# Shaping a minibinder against a Pseudoalteromonas HPt domain

The target is an HPt (histidine phosphotransfer) domain-containing protein from Pseudoalteromonas, and the sequence here may represent just one domain of it. The binder is a 65-residue miniprotein.

Target sequence: MDVKINQEALFAMQDLLQDQFLPTLEFCLTEFDRLHADLERDFDVNVTDTIRHAHSLKSNAAQFGAESLAQLAREIEHALGQGDSAHALSLKQALPAHISATKEQINKAI

Starting binder: SSPEYTEERKAALRRLLNAIMDKMIRQGVAITDEQRQAILDYFIDKPWDKTAEEYTEEIREILGQ

Predicted complex (target, then binder):
Amino acid sequence: MDVKINQEALFAMQDLLQDQFLPTLEFCLTEFDRLHADLERDFDVNVTDTIRHAHSLKSNAAQFGAESLAQLAREIEHALGQGDSAHALSLKQALPAHISATKEQINKAI
Amino acid sequence: SSPEYTEERKAALRRLLNAIMDKMIRQGVAITDEQRQAILDYFIDKPWDKTAEEYTEEIREILGQ
Repeated sequence: MDVKINQEALFAMQDLLQDQFLPTLEFCLTEFDRLHADLERDFDVNVTDTIRHAHSLKSNAAQFGAESLAQLAREIEHALGQGDSAHALSLKQALPAHISATKEQINKAI
Repeated sequence: SSPEYTEERKAALRRLLNAIMDKMIRQGVAITDEQRQAILDYFIDKPWDKTAEEYTEEIREILGQ
């Protein structure tokens, strides 16, 4: 899988948050794991909540320049919104490796 | 979610919202302490589901900018 970090977005957040950047980024990276766990819990149980979790993951990832992770979350959100749970399941199974790789790349870029 | 997680999420969102408003003030937008607190109160119990750009646009709408 190809992890893509938007460094311009990441540095824009650094400029915005200044001395609060690192604590806020660390919270965001933890949030990726929590939202993934929420997706796992609610998948095939509550589609409305699962869509919300995918949307939140998309927004949080995009905020800190995690571009390919945000794209994966958007595709999960879209597939669920179309009722294509088989496609959403296939996409969801890629999340753990993608999140791990994304955290690694963000930590290298800062 | 646990109470600690909820407070940690709120603290992180407050940091983002305050940073956005501080930037708007540096750019010449007038924001009173009362307006700042009202904006924080409006967002803090909602999901963190927006980017900084999206929050900025909603804050502008709230301020009538």

None of these binders has been made or tested; all structures and binding effects are computed predictions.

The site lies on the target's helices. It offers nonpolar surface at L16, L17 and F27, charges at E31 and R34, and a mostly polar stretch from H55 to Q63.

In the starting model, binder helix 1 surrounds target F27 with Y5, E8, R9 and A12. Further along, binder R15 hydrogen-bonds to target T24, and binder A19, I20 and K23 meet target L16. The binder loop leading into helix 3 rests W48 against target F27, while backbone groups of binder W48, D49 and A52 hydrogen-bond to target N60, S59 and Q63, respectively.

Every substitution is in the binder. Each candidate is built from and compared with the current lead, the best design up to that point.

## 1. T51I

Predicted affinity for the target improves after T51I. The original loop threonine only grazes target S59 and Q63, whereas isoleucine settles against target A62 and Q63. Both side chains branch at the beta carbon, but isoleucine is larger and nonpolar, so it probably covers this patch better. Binder W48 also gains contact with target T24, and the binder K50 backbone gains a hydrogen bond to target Q63. This candidate becomes the current lead.

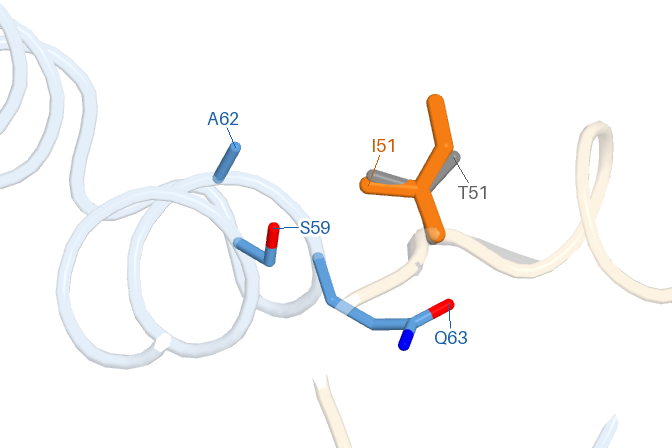
T51I beside target S59, A62 and Q63, with the old side chain in gray, the new one in orange and target residues in blue. In every panel, a dashed line is a polar contact in that particular model; a bond that most other predictions lack is treated as absent in the text.

## 2. L16Q and A19G

If the binder takes on L16Q and A19G, its engagement with the target will likely be severely impaired. In the current lead, binder L16 lightly brushes target M13, L16, L17 and Q63, and binder A19 sits against the two leucines. The candidate cannot be placed reliably on the target. Glutamine brings polarity to a largely nonpolar spot, while glycine removes a methyl group and tends to loosen helices; either could be responsible. Neither is kept.

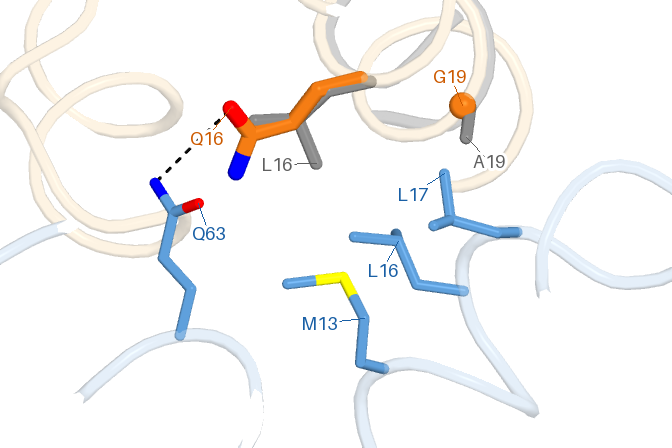
L16Q and A19G with target M13, L16, L17 and Q63.

## 3. L16F and I51Y

When L16F and I51Y are introduced into the current lead, predicted binding is greatly weakened. No dependable bound arrangement emerges, so the new contacts are unknown. Tyrosine may be too bulky where isoleucine fits against target A62 and Q63, or phenylalanine may crowd the surroundings of binder position 16. The pair is dropped.

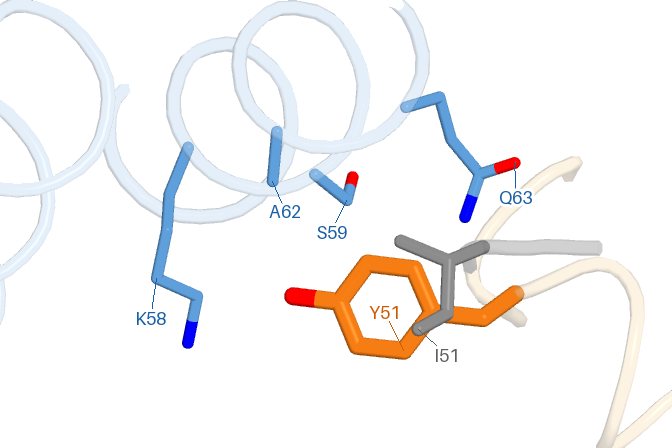
I51Y near target K58, S59, A62 and Q63.

## 4. Y5H

Benchmarked against the current lead, the Y5H candidate ranks about equally for predicted binding. The helix 1 tyrosine lies against target F27, E31 and R34 and hydrogen-bonds to E31. Histidine still meets F27 and R34, and hydrogen-bonds to both charged residues. Meanwhile, binder W48 and K50 lose their interactions with target Q63. A smaller polar ring seems able to do much the same job, with gains and losses perhaps cancelling. Tyrosine stays.

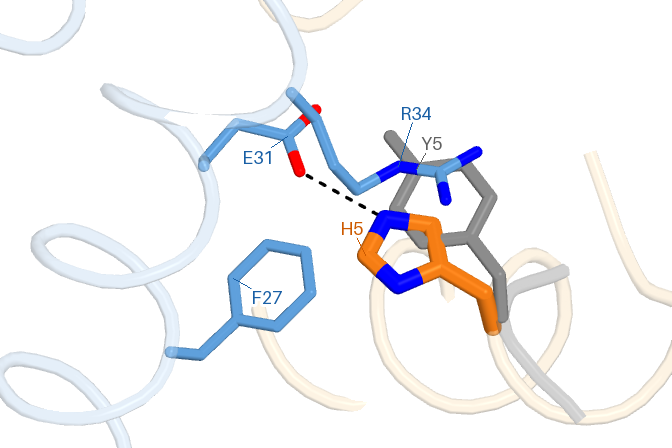
Y5H beside target F27, E31 and R34.

## 5. Y5D and R15H

After Y5D and R15H, modelled affinity is reduced. Aspartate retains only a faint contact with target F27, and its negative charge may be unwelcome near target E31. Histidine at binder position 15 stays against target Q20 and hydrogen-bonds to it, but the arginine's bond to target T24 disappears. Binder W48 also loses contact with target T24 and Q63. The cost cannot be assigned to either substitution alone, and both are discarded.

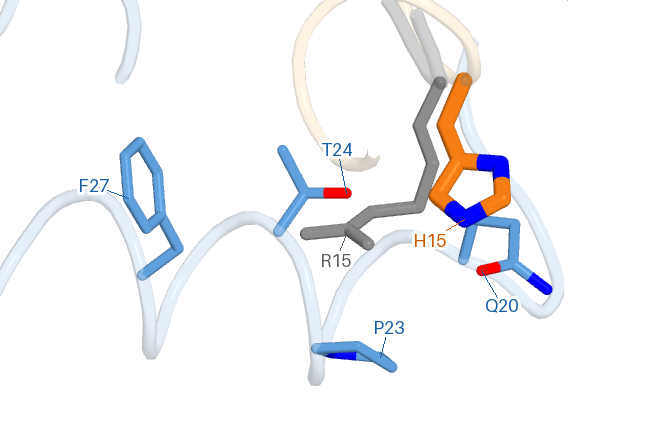
R15H among target Q20, P23, T24 and F27.

## 6. K50S

With K50S, engagement with the target is expected to suffer. The loop lysine hydrogen-bonds through its backbone to target Q63, while serine only skims target S59 and Q63. The binder D49 backbone loses its bond to target H55, and binder W48 loses contact with target T24 and Q63. Serine has the same backbone groups as lysine, so the side chain may act indirectly, by influencing how the loop sits. Lysine is retained.

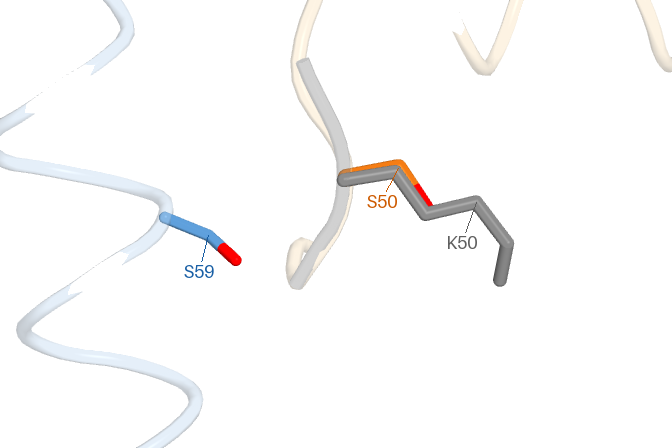
K50S next to target S59.

## 7. D49E and I51S

Introducing D49E and I51S sharply weakens computed binding. The backbone of binder D49 hydrogen-bonds to target H55 and S59, whereas glutamate merely leans on H55. Serine gives up the isoleucine's fit against target A62 and Q63, scarcely reaching the latter, and binder W48 and K50 also lose hold of Q63. The loop thus sheds both polar and nonpolar interactions, which plausibly explains the drop. The current lead stands.

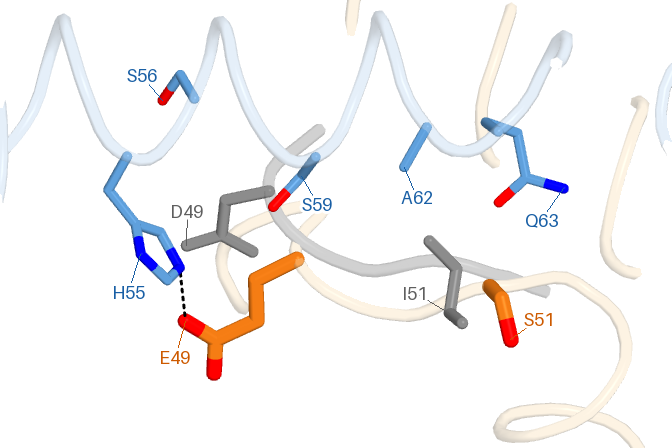
D49E and I51S with target H55, S56, S59, A62 and Q63.

## 8. W48F

Set against the current lead, the W48F candidate ranks higher for predicted binding. The loop tryptophan touches target T24, F27, Q63 and F64. Phenylalanine keeps only F27 of these, along with the backbone hydrogen bond to target N60. Next door, binder D49 trades its hydrogen bond to target H55 for simple contact.

The contacts do not explain the gain, although the smaller ring may fit beside target F27 with less strain. Touching more of the target is evidently no guarantee of a better prediction. W48F joins T51I in the current lead.

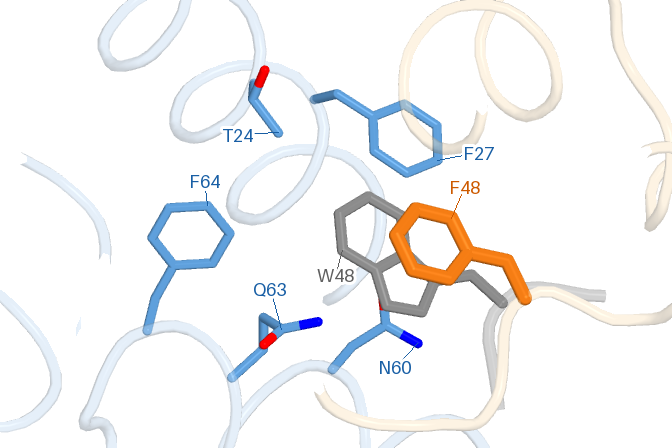
W48F among target T24, F27, N60, Q63 and F64.

## 9. R9L and A52N

Predicted affinity falls steeply after R9L and A52N. Beforehand, binder R9 flanks target F27, and the backbone of binder A52, at the start of helix 3, hydrogen-bonds to target Q63. Afterwards, the binder's position is uncertain. Leucine removes a long, charged side chain, and asparagine adds bulk where the backbone approaches the target; either might disturb the fit. Neither is carried forward.

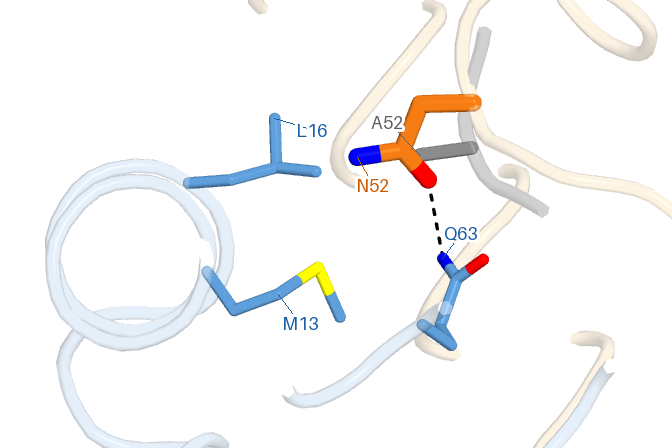
A52N near target M13, L16 and Q63.

## 10. P3Y and K50T

A binder carrying P3Y and K50T is expected to engage the target far less well. Position 3, early in helix 1, makes no lasting target contact as proline or tyrosine. Threonine at position 50 loses the backbone hydrogen bond to target Q63 and only brushes target S59 and Q63. The resemblance to K50S suggests a cost in the loop, though P3Y may contribute too. Both are set aside.

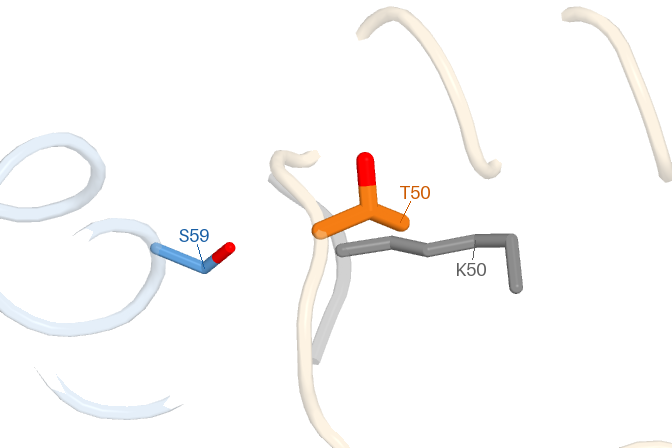
K50T next to target S59.

## 11. P3W

When P3W enters the current lead, modelled binding is weakened. Neither proline nor tryptophan holds a steady contact with the target, and binder R9 actually gains a salt bridge to target E31, so the contacts leave the result unexplained. Proline often suits the first turn of a helix and may help organize this end of the binder. It stays.

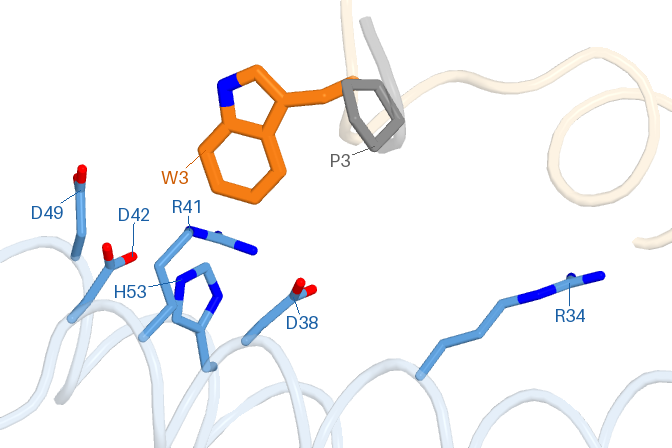
P3W with target residues including R34, D38, R41 and D42.

## 12. K50R

Compared with the current lead, the K50R candidate ranks lower for predicted binding. Arginine preserves both the positive charge and the backbone hydrogen bond to target Q63, so those features alone cannot account for the preference for lysine. Something subtler, perhaps how the side chain's shape suits the loop, seems to distinguish lysine from serine and arginine alike. The substitution is dropped.

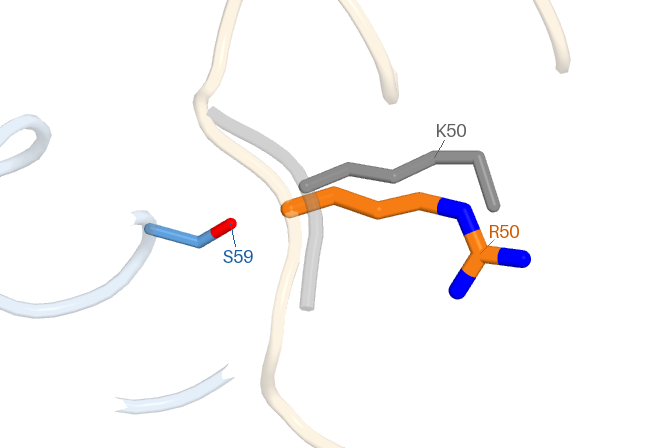
K50R next to target S59.

## 13. E8S and A19L

Computed affinity after E8S and A19L is greatly reduced. In the current lead, binder E8 borders target F27, and binder A19 nestles against target L16 and L17. The candidate has no trustworthy placement. Leucine might seem a natural partner for the target's leucines, but a space that fits a methyl group may not admit it. Shortening position 8 could also uncover part of target F27. Neither substitution is kept.

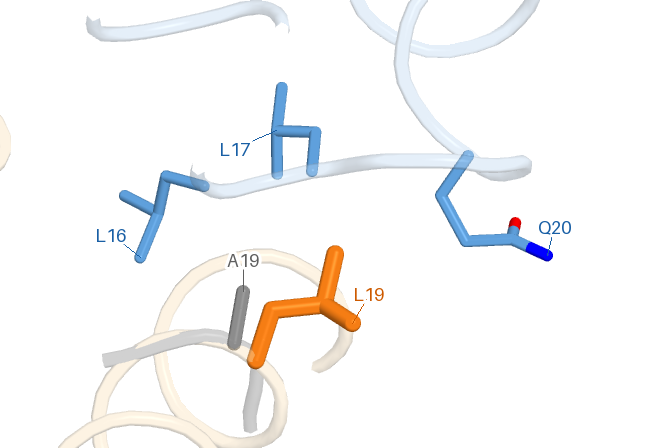
A19L beside target L16, L17 and Q20.

## 14. R15W and A19L

If the binder adopts R15W and A19L, its engagement is predicted to be badly impaired. The modelled binder also sits differently. Its residue 19 leaves target L16 and L17 for F27 and E31. Where arginine touches target Q20 and P23 and hydrogen-bonds to T24, tryptophan lies against target T24, Q63 and F64. The shift suggests that the enlarged helix face no longer fits its original site. The current lead is unchanged.

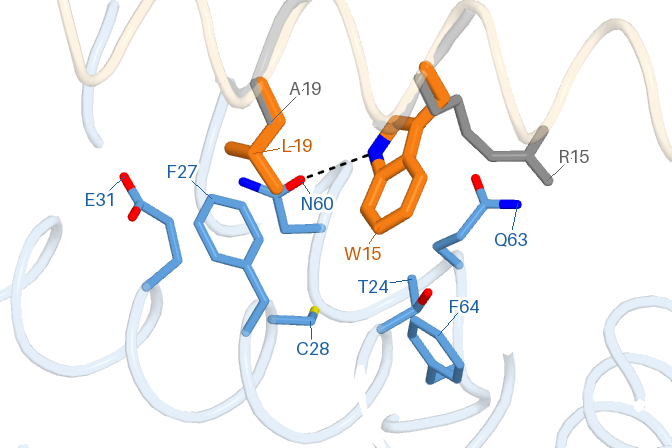
R15W and A19L, with the old binder laid onto the new pose, near target T24, F27, E31, Q63 and F64.

## 15. R9V

Placing R9V in the current lead weakens predicted binding. Valine still contacts target F27, as arginine does, but binder R15 loses contact with target P23. Simply touching the ring appears insufficient. Arginine's long, flexible chain may fit better, and its charge may complement nearby target E31; valine is also less comfortable in a helix. Arginine remains.

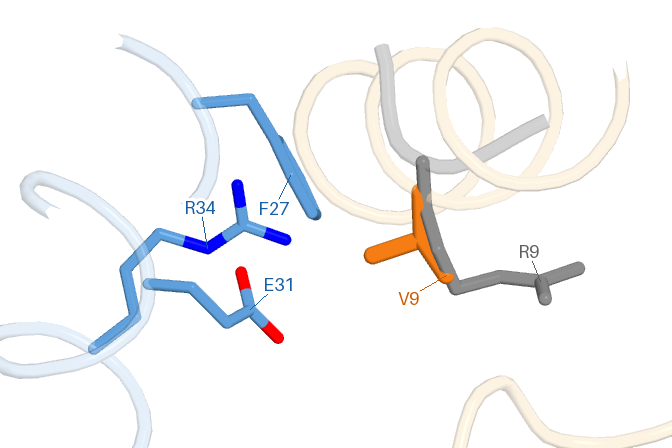
R9V beside target F27, E31 and R34.

## 16. I51S

Against the current lead, the I51S candidate ranks far lower for modelled binding. Serine loses the isoleucine's contact with target A62 and hardly reaches Q63, while binder D49 no longer rests on target H55. Previously paired with D49E, I51S now proves costly by itself. Together with T51I, this suggests that the patch favors a medium-sized hydrocarbon side chain over a small hydroxyl-bearing one. Isoleucine is kept.

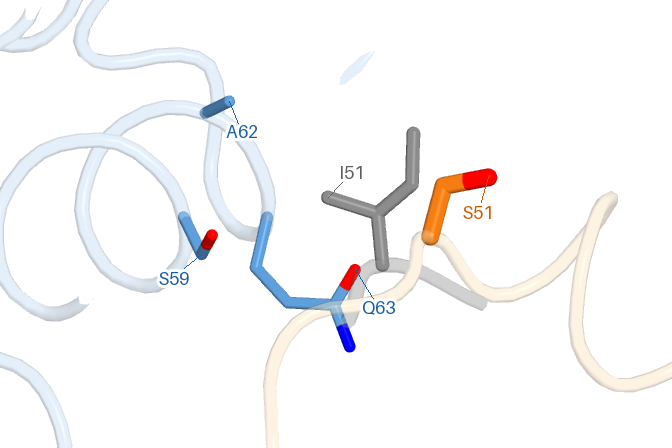
I51S beside target S59, A62 and Q63.

## 17. R9L

Predicted affinity drops sharply after R9L alone. Arginine lies along target F27, but with leucine the complex has no reliable geometry to inspect. Leucine forms helices readily, so poor helix formation cannot explain both this result and R9V. A need for arginine's reach or charge fits both. R9L could also account for the outcome of candidate 9, leaving the effect of A52N unresolved. The current lead stands.

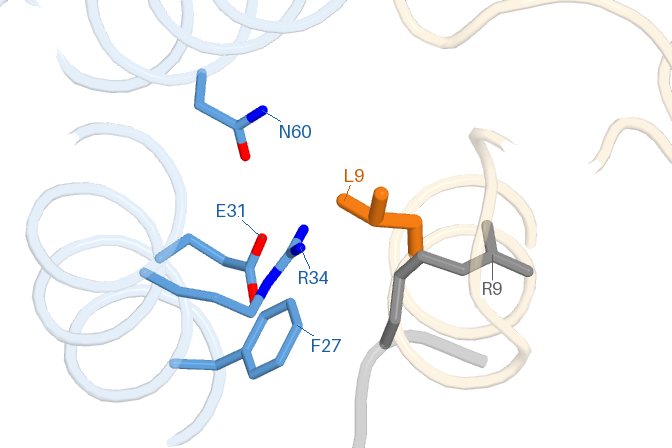
R9L with target F27, E31, R34 and N60.

## 18. A19M and R26H

With A19M and R26H, engagement is expected to be much poorer. Binder A19 normally meets target L16 and L17, while binder R26 only grazes target Q18; the candidate's own contacts cannot be read with confidence. Crowding by methionine would agree with the A19L candidates, but a contribution from R26H cannot be excluded. Both are discarded.

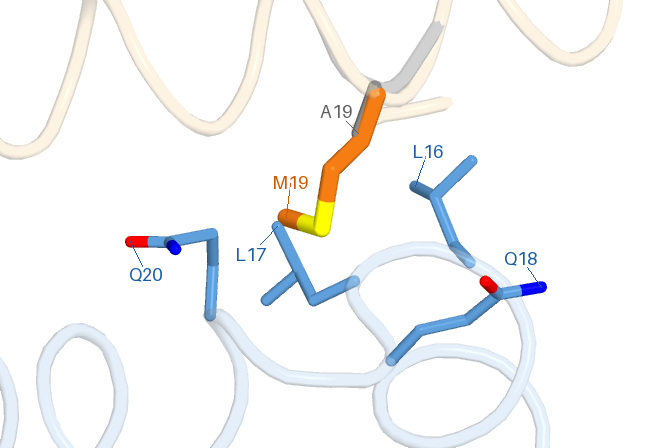
A19M, with the candidate laid onto the earlier design's pose, near target L16, L17, Q18 and Q20.

## 19. E8K and D33P

When E8K and D33P are introduced, predicted binding improves. Lysine lies against target F27 as glutamate does, and position 33 in helix 2 has no persistent target contact before or after. Binder Y5 gains a hydrogen bond to target R34, and binder I51 now also contacts target S59.

The charge reversal may suit target E31, a helical turn from F27, and proline may steady the start of helix 2. Neither substitution is tried alone, so the credit belongs to the pair, and both are carried forward.

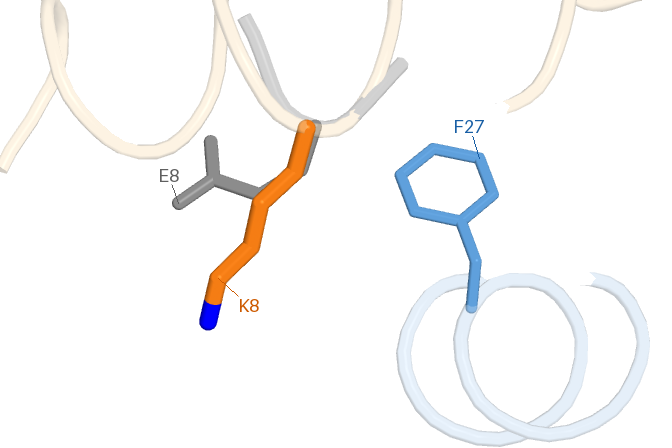
E8K beside target F27.

## The final design

Candidate 19 is the best overall. It carries E8K, D33P, W48F and T51I, and is predicted to bind far better than the starting design, with a confidently modelled interface.

Final binder: SSPEYTEKRKAALRRLLNAIMDKMIRQGVAITPEQRQAILDYFIDKPFDKIAEEYTEEIREILGQ

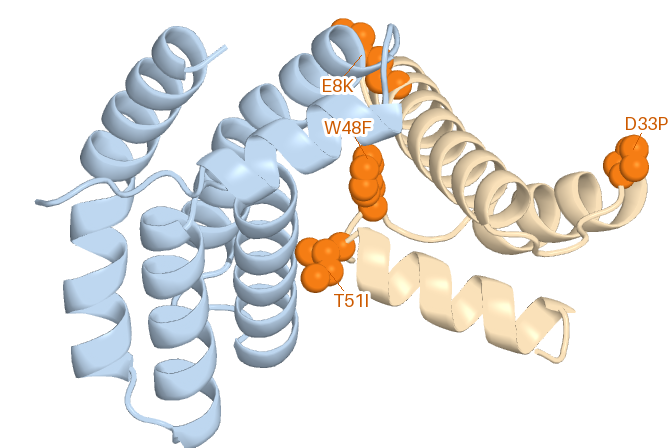
The whole final complex, with the target in pale blue, the binder in pale orange and side chains that differ from the start as orange spheres.

## What this target wants from a binder

The predictions favor enclosing target F27 with binder Y5, K8, R9, A12 and F48. Position 5 suits a ring that can hydrogen-bond to target E31 and R34, whether tyrosine or histidine. Position 9 prefers arginine to valine or leucine, and position 48 prefers phenylalanine to tryptophan.

From binder position 48 to 52, the models favor backbone hydrogen bonds to target S59, N60 and Q63, with nonpolar I51 covering target S59, A62 and Q63. Side chains matter even where the backbone makes the bond, since lysine at 50 outperforms both serine and arginine.

Further along helix 1, the favored designs keep R15 hydrogen-bonded to target T24, a small A19 against target L16 and L17, and K23 against target L16. The evidence here is less direct, because binder positions 15, 16 and 19 change only in paired substitutions and 23 is never varied.

The predictions argue against small polar residues at binder position 51, branched hydrocarbon side chains at 9 and a bulky aromatic in place of P3. More tentatively, they also disfavor glycine or added bulk at position 19, where the binder helix meets the target's leucines.